Mutants of a minibinder against a bacterial RelE family toxin

The binder covered a mostly helical surface of a bacterial RelE family toxin, the toxic component of a toxin-antitoxin system. This surface comprised a basic helix, a second helix mixing acidic and hydrophobic side chains, and adjoining strand and loop residues. The 90-residue binder faced it mainly with its third and fourth helices. All structures and effects on binding described here were predicted by a model, and none was measured in an experiment.

Target sequence: MAPSAILFPLRPSSPKTLPVYKTKPFTRFAKKARIADADLWRAAQQVNQGLMDADLGGGVIKQRIARAGEGKSGGSRTIILFRKNNRAVYVYGFEKKDLANIKPDELEAFRELAEVILGYTSAEIAKRVKDGALFEVEEPEE

Starting binder sequence, the first lead: MTFEELVKELEELAKEKTDDEENKKKLKKIKETVEKLKEVNKKEEKDDDDDDKMDKLLMKLAFTLEMYEKKNYGKFDLFLKVIDYFFTNN

Modelled complex:
């Protein structure tokens, strides 16, 4: 029956290949904080599966991420990830774990920023990657 | 847009007159944050800590601009310019 050969759904309910990006300032933060792409990639996939430390609404996620070489829990950092069903973008990192409370006015601004960034078309994302304003977070090896 | 061009627009915004006390506070905060940005930007020997300070000041400015422009204009201009500058500069 032709209608039952629908292309939907294009993905399983848990996308395996969700693209993950980081902004240029976040890339500098992650290097200084020694947060590996593998950990960023895995955290974004966990968020995509609904495993979030704090969902702040509007696609704004606050998440803890382990630092490379620190093992479990000892050196984690709190970061802001913007997420929608077709991509995730890391935008901000807190320098110290002592406090990552987001003030109401900061949250409102993060939500507006998320609307802008998550509203980019695929072509706009590709241009920003080409121009060095966004960087791909590499999927770890099998 | 260059840093100098962005600062010029922000300084013009900070000169706006208003009777609203919350607007006065935000314009003062914008002016103060711009002055700090200018101080960091003119340092001749910038290090990684100076870059981090610039990033933090730009985000603080963006937060304040979002609230101000949303309330007073219902749309964004300088907020988007600051965000674009933030993402495209080291």
């Amino acid at each position: 029956m032709a209608p039952s050969a629908i292309l939907f759904p294009l993905r399983p309910s848990s996308p395996k290949t969700l693209p993950v990006y980081k902004t240029k300032p976040f890339t500098r933060f992650a290097k200084k904080a020694r947060i590996a792409d593998a950990d960023l990639w895995r955290a974004a996939q966990q968020v995509n599966q609904g495993l979030m430390d704090a969902d702040l609404g509007g696609g704004v996620i606050k998440q803890r991420i382990a630092r490379a070489g620190e093992g479990k829990s000892g050196g984690s950092r709190t970061i802001i990830l913007f997420r929608k069903n077709n991509r995730a973008v890391y935008v901000y990192g807190f320098e110290k774990k002592d406090l990552a409370n987001i003030k109401p006015d900061e949250l409102e601004a993060f939500r507006e920023l998320a609307e802008v960034i998550l509203g980019y078309t695929s072509a706009e994302i590709a241009k920003r990657v080409k121009d060095g304003a966004l960087f791909e977070v590499e999927e770890p090896e099998e | 847009m260059t840093f100098e061009e962005l600062v010029k627009e922000l300084e013009e915004l900070a000169k706006e007159k208003t009777d609203d006390e919350e607007n006065k506070k935000k314009l003062k905060k914008i002016k103060e944050t711009v002055e700090k940005l200018k101080e960091v930007n003119k340092k001749e020997e910038k290090d990684d800590d100076d870059d981090d300070k610039m990033d933090k000041l730009l985000m603080k400015l963006a937060f304040t601009l979002e609230m101000y422009e949303k309330k007073n204009y219902g749309k964004f201009d300088l907020f988007l310019k600051v965000i674009d500058y933030f993402f495209t500069n080291n």

1. D52->N removed a charge from binder helix 3, where the aspartate formed a salt bridge with target K32 but lay near the acidic target E95. The mutant was level with the starting design in silico and was not kept. N52 only grazed target R28, F29 and K32, while binder D48 gained a salt bridge to target K31. Lost attraction and relieved repulsion may have cancelled out.

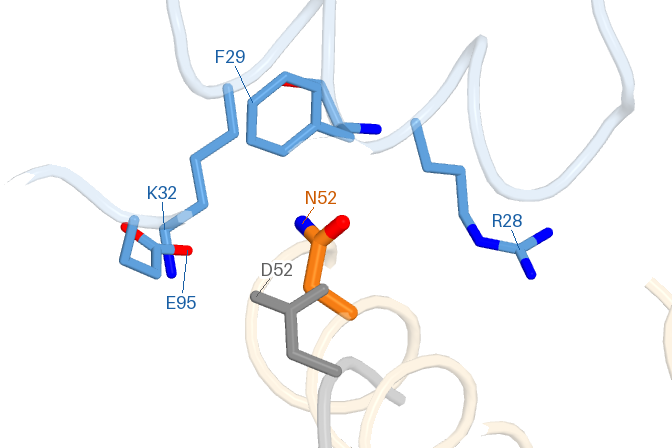
D52->N, with the old side chain in gray, the new one in orange and target R28, F29, K32 and E95 in blue. Here and below, any dashes link polar atoms that lie close in one sampled model; the text counts only contacts that most of the models share.

2. K56->R replaced a helix 3 lysine that scarcely reached target E95. The predicted effect was neutral, and the current lead stood. Arginine formed a salt bridge with target E95 and hydrogen bonds to target Y92 and the backbone of target G93. These contacts do not explain the absence of a gain.

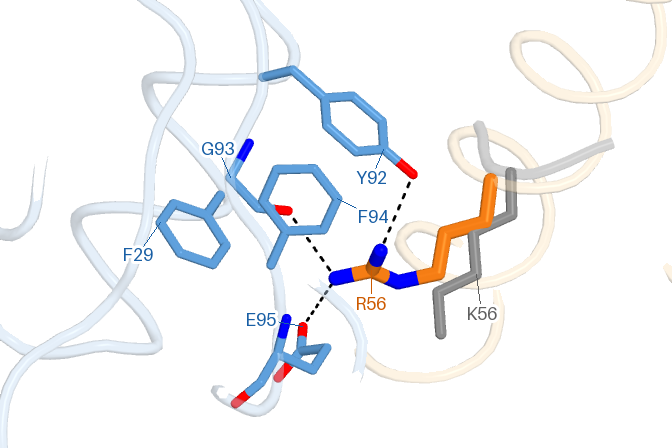
K56->R beside target F29, Y92, G93, F94 and E95.

3. F86->V shrank a helix 4 residue that rested against target P25. By the model, the mutant was about as likely to bind as the current lead, which was retained. Valine kept only a marginal contact with the proline, suggesting that the ring contributed little.

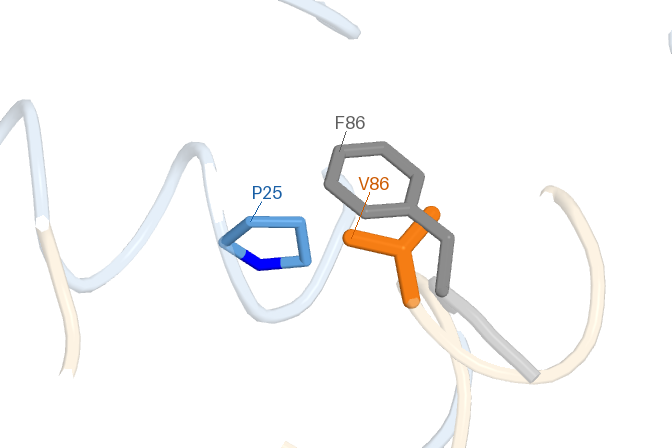
F86->V beside target P25.

4. M67->Y put an aromatic ring in place of a helix 3 methionine lying against target D105. Predicted binding was essentially unchanged, and methionine stayed. Tyrosine found no stable partner on the target, while binder D48 gained contact with target K32. The methionine contact appeared dispensable in this background.

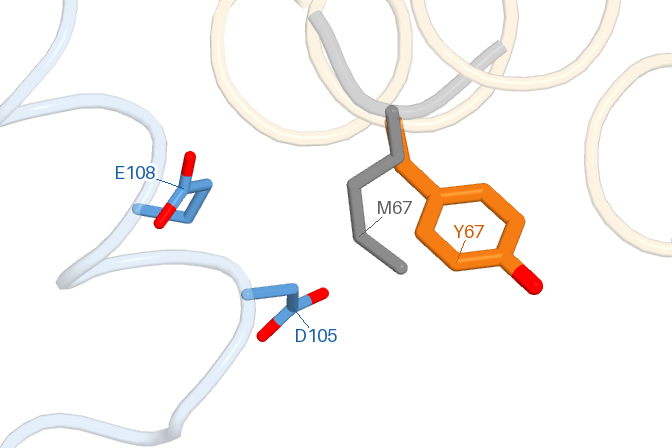
M67->Y near target D105 and E108.

5. F79->K + N90->M altered a helix 4 residue in contact with target E112 and the terminal residue, which brushed target K24 and R28. This mutant underperformed the current lead by a wide margin in silico and was discarded. The model could not place it reliably on the target, so no new contacts could be assigned. Lysine may have disrupted hydrophobic packing around binder position 79, but neither mutation was tested alone.

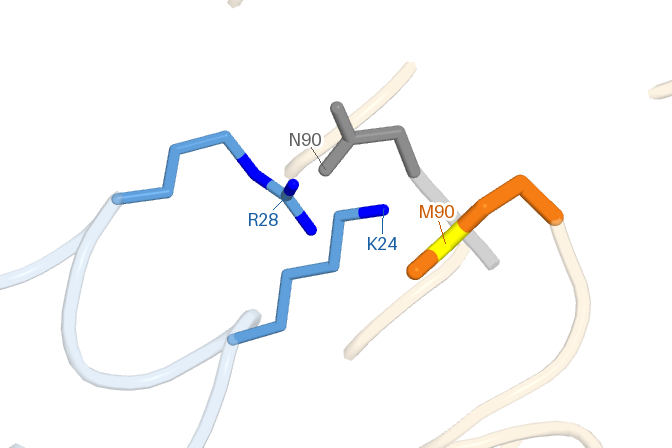
N90->M near target K24 and R28, with the mutant laid onto the earlier design's pose.

6. D51->E + N90->Q lengthened two side chains with only glancing contacts, D51 in helix 3 with target R28, and N90 with target K24 and R28. The pair made no appreciable predicted difference and was not kept. E51 formed a salt bridge with target R28, and Q90 made a backbone hydrogen bond with target K24. Polar contacts like these compete with water, which may have limited their value.

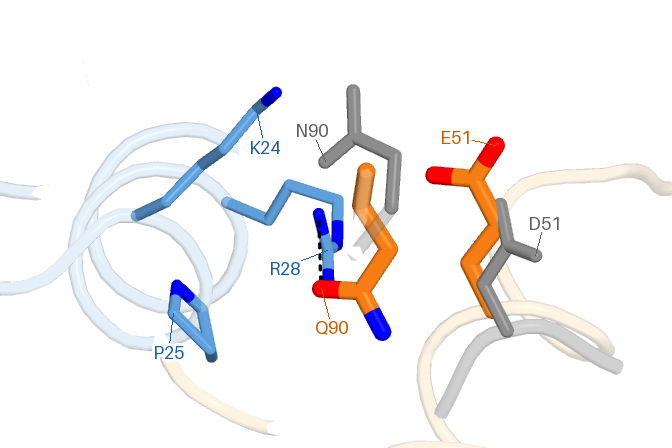
D51->E + N90->Q with target K24, P25 and R28.

7. K56->E reversed the charge of the lysine that lay just within reach of target E95. The mutant matched the current lead in silico without displacing it. Glutamate made no lasting target contact, and binder F87 gained one with target V91. Since lysine, arginine and glutamate fared alike, charge at this position probably mattered little.

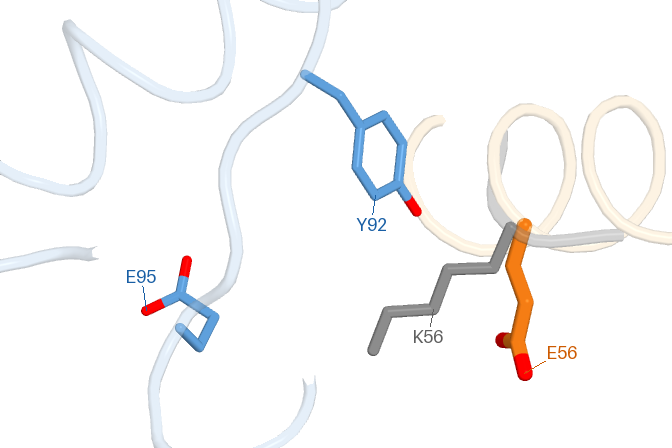
K56->E near target Y92 and E95.

8. E66->D + F79->M changed two residues facing the target's acidic helix. Binder E66, in helix 3, lay against target E108, A109 and E112 despite the like charges, and F79 touched target E112. The predicted effect was negative, and the pair was dropped. No dependable binding arrangement emerged. Aspartate kept the negative charge on a shorter side chain and methionine gave up the ring, so either could have been responsible.

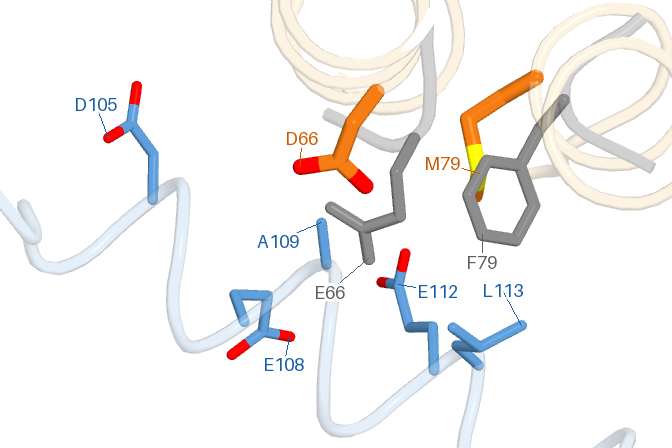
E66->D + F79->M with target D105, E108, A109, E112 and L113.

9. I83->L exchanged isomers at a helix 4 position resting on target L113. Binding was neither more nor less likely, by the model, and isoleucine was retained. Leucine held the same contact, and binder M59 reached target F110. Either aliphatic shape seemed to suit this hydrophobic spot.

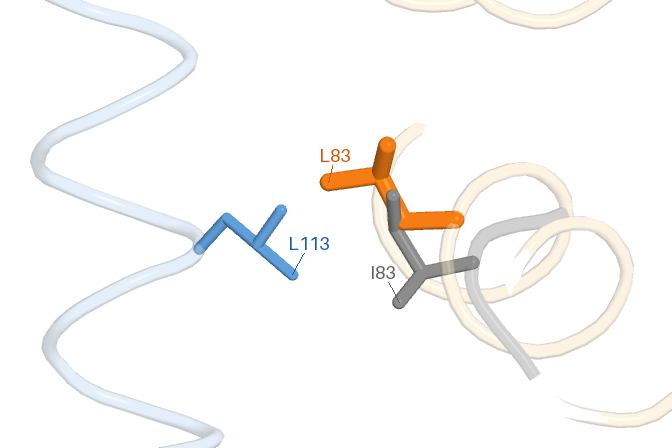
I83->L beside target L113.

10. F76->K placed a positive charge in a binder loop, where the phenylalanine had leaned on target E112. The outcome in silico was a tie, leaving the current lead in place. Lysine formed salt bridges with target E112 and E115, but the bridge between binder D52 and target K32 was lost. The gains and losses may have balanced.

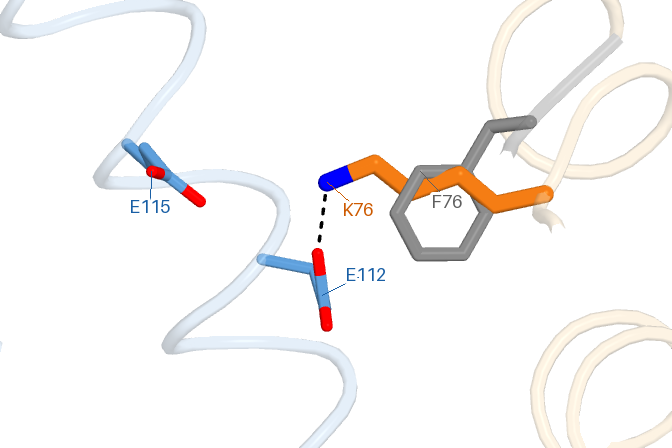
F76->K with target E112 and E115.

11. E66->V substituted a small hydrophobic residue for the glutamate lying against target E108, A109 and E112. The mutant outperformed the starting design in silico and became the current lead. Valine touched target A109 and E112, while binder M59 gained contact with target F110 and binder M67 with target E108. Removing an acid from beside the target's glutamates probably relieved repulsion and let helix 3 settle, a reading consistent with the failure of the aspartate-containing mutant to improve.

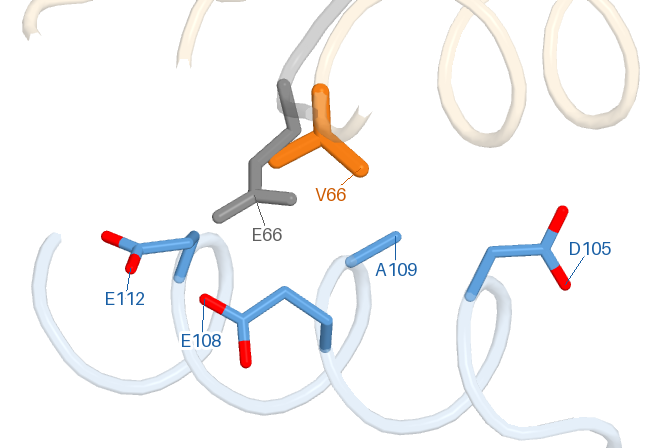
E66->V with target D105, E108, A109 and E112.

12. F79->L, made on the V66 lead, replaced the ring that contacted target E112. The predicted effect was negligible, so phenylalanine stayed. Leucine met target L113 instead, binder D84 gained a salt bridge to target R128, and binder M59 lost its contact with target F110. A hydrophobic side chain at position 79 apparently did not have to be aromatic.

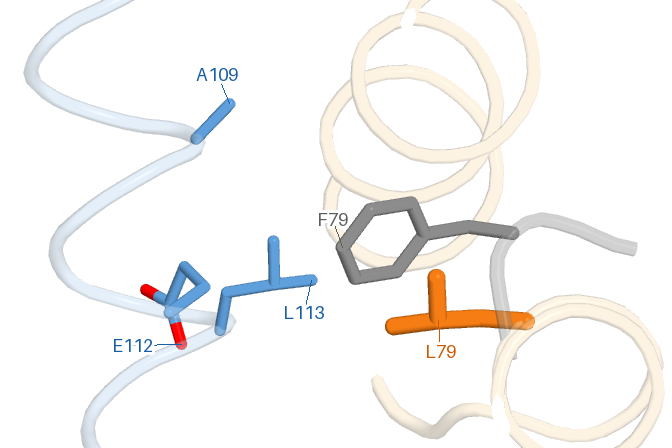
F79->L with target A109, E112 and L113.

13. L80->Y enlarged a helix 4 residue that only skimmed target V116. By the model, this mutant was more likely to bind, and it took over as the current lead. Tyrosine lay against target V116 and formed a hydrogen bond to target E112. Binder F63, V66 and F79 gained contacts with target D105, E108 and A109, respectively, while binder M59 lost target F110 and binder V66 lost target E112. Tyrosine probably suited this mixed surface by offering a ring to the valine and a hydroxyl to the carboxylate.

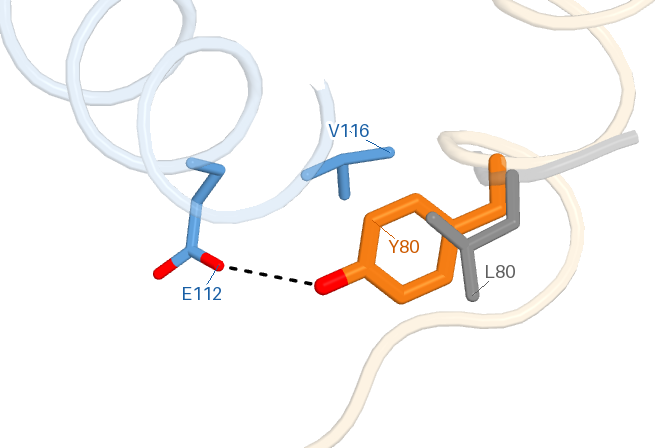
L80->Y with target E112 and V116.

14. M67->H replaced the methionine that by now spanned target D105 and E108. The mutant underperformed the current lead in silico and was set aside. Histidine kept only the D105 contact. Binder K26 gained a salt bridge to target D105, but binder F63 lost touch with that residue and binder Y80 lost its hydrogen bond to target E112. Because tyrosine had been tolerated here earlier, the cost may have come from disturbing contacts that had formed since.

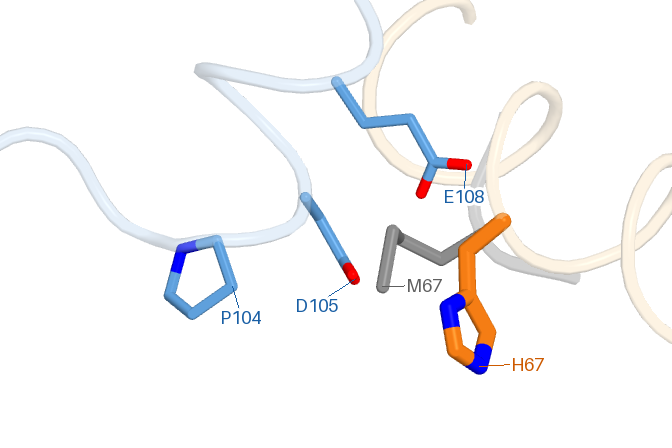
M67->H with target P104, D105 and E108.

15. D48->E + F63->W enlarged two helix 3 residues. D48 made slight contact with target K31, whereas F63 sat among target D105, E106, A109 and F110. The model rated the mutant less likely to bind, and the current lead held. E48 remained at the fringe of target K31, while W63 kept target E106 and A109, gained Y92 and lost D105 and F110. The bulkier indole may have fitted poorly, although its effect was not isolated.

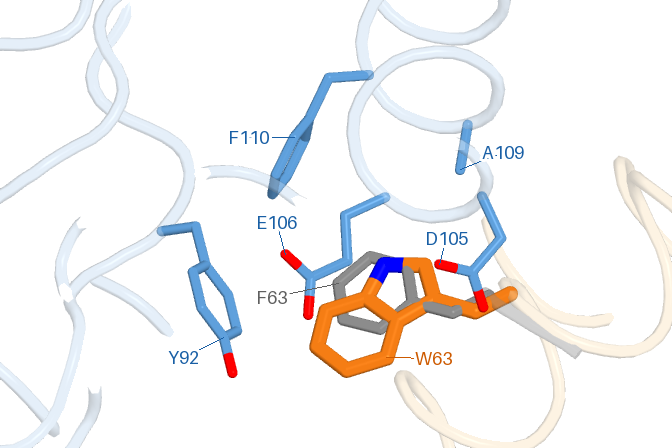
F63->W among target Y92, D105, E106, A109 and F110.

16. D51->L + F87->L introduced two leucines. In the current lead, D51 lay against target R28, and F87 in helix 4 covered target T23, P25, L113 and I117. The predicted effect was positive, and both mutations were carried forward. L51 stayed against target R28, and L87 retained only target T23 and I117. Binder K56 gained contact with target Y92, and binder M59 regained target F110. Leucine may have suited the aliphatic stem of the arginine, or the smaller residue at 87 may have let the helices seat differently. Neither mutation could be credited alone.

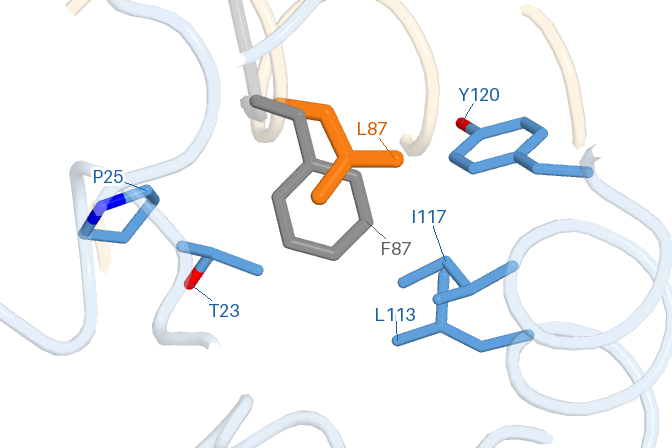
F87->L among target T23, P25, L113, I117 and Y120.

17. M59->V shortened a helix 3 side chain that touched target Y92 and F110. In silico, the mutant underperformed the current lead, and methionine was kept. Valine reached only target Y92, and binder K56 lost its contact with that tyrosine. The length and flexibility of methionine were probably needed to span both rings.

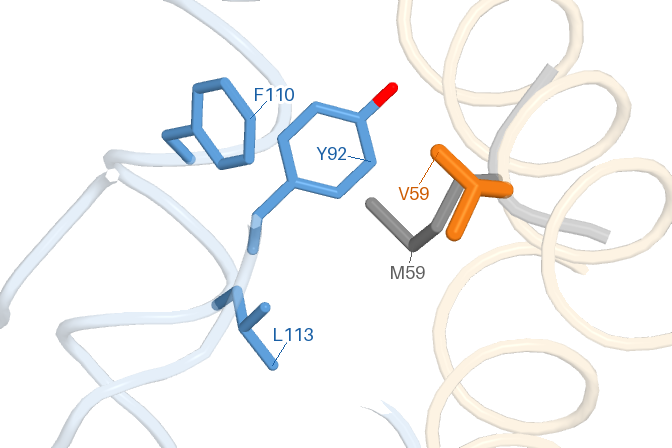
M59->V with target Y92, F110 and L113.

The best design overall was mutant 16, which carried D51->L + E66->V + L80->Y + F87->L. It far outperformed the starting design in silico, and its interface was predicted with confidence.

Final binder sequence: MTFEELVKELEELAKEKTDDEENKKKLKKIKETVEKLKEVNKKEEKDDDDLDKMDKLLMKLAFTLVMYEKKNYGKFDLFYKVIDYFLTNN

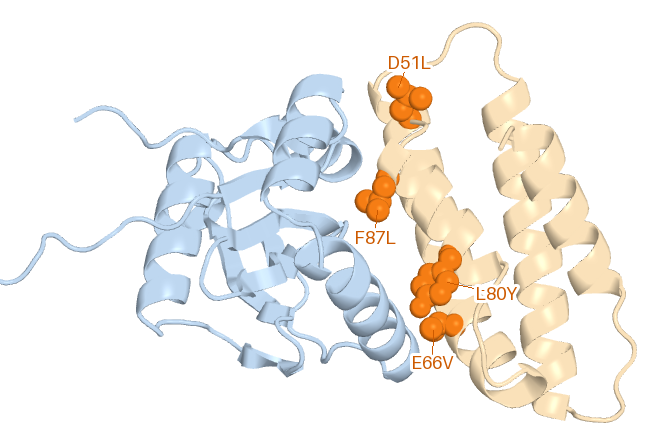
The final complex, with the target in pale blue, the binder in pale orange and the side chains that differ from the start as orange spheres.

Taken together, the predictions favored a largely hydrophobic binder face against the target's acidic helix and neighboring strands. On binder helix 3, this meant a long nonpolar residue at 59 for target Y92 and F110, phenylalanine at 63 for target A109 and F110, a small uncharged residue at 66, and methionine at 67. On helix 4, it meant hydrophobic residues at 79 and 83 and a tyrosine at 80 able to hydrogen bond with target E112. Leucines at binder positions 51 and 87 were favored as a pair. Around this core, binder D48, D49, D52 and D55 formed salt bridges with the basic patch of target R28, K31 and K32, and binder K70 paired with target E108, but new salt bridges from binder positions 51, 56 or 76 brought no predicted gain. The predictions argued against an acid at binder position 66, valine at 59 and histidine at 67. With less certainty, because each came in a double mutant, they also disfavored tryptophan at 63 and lysine at 79.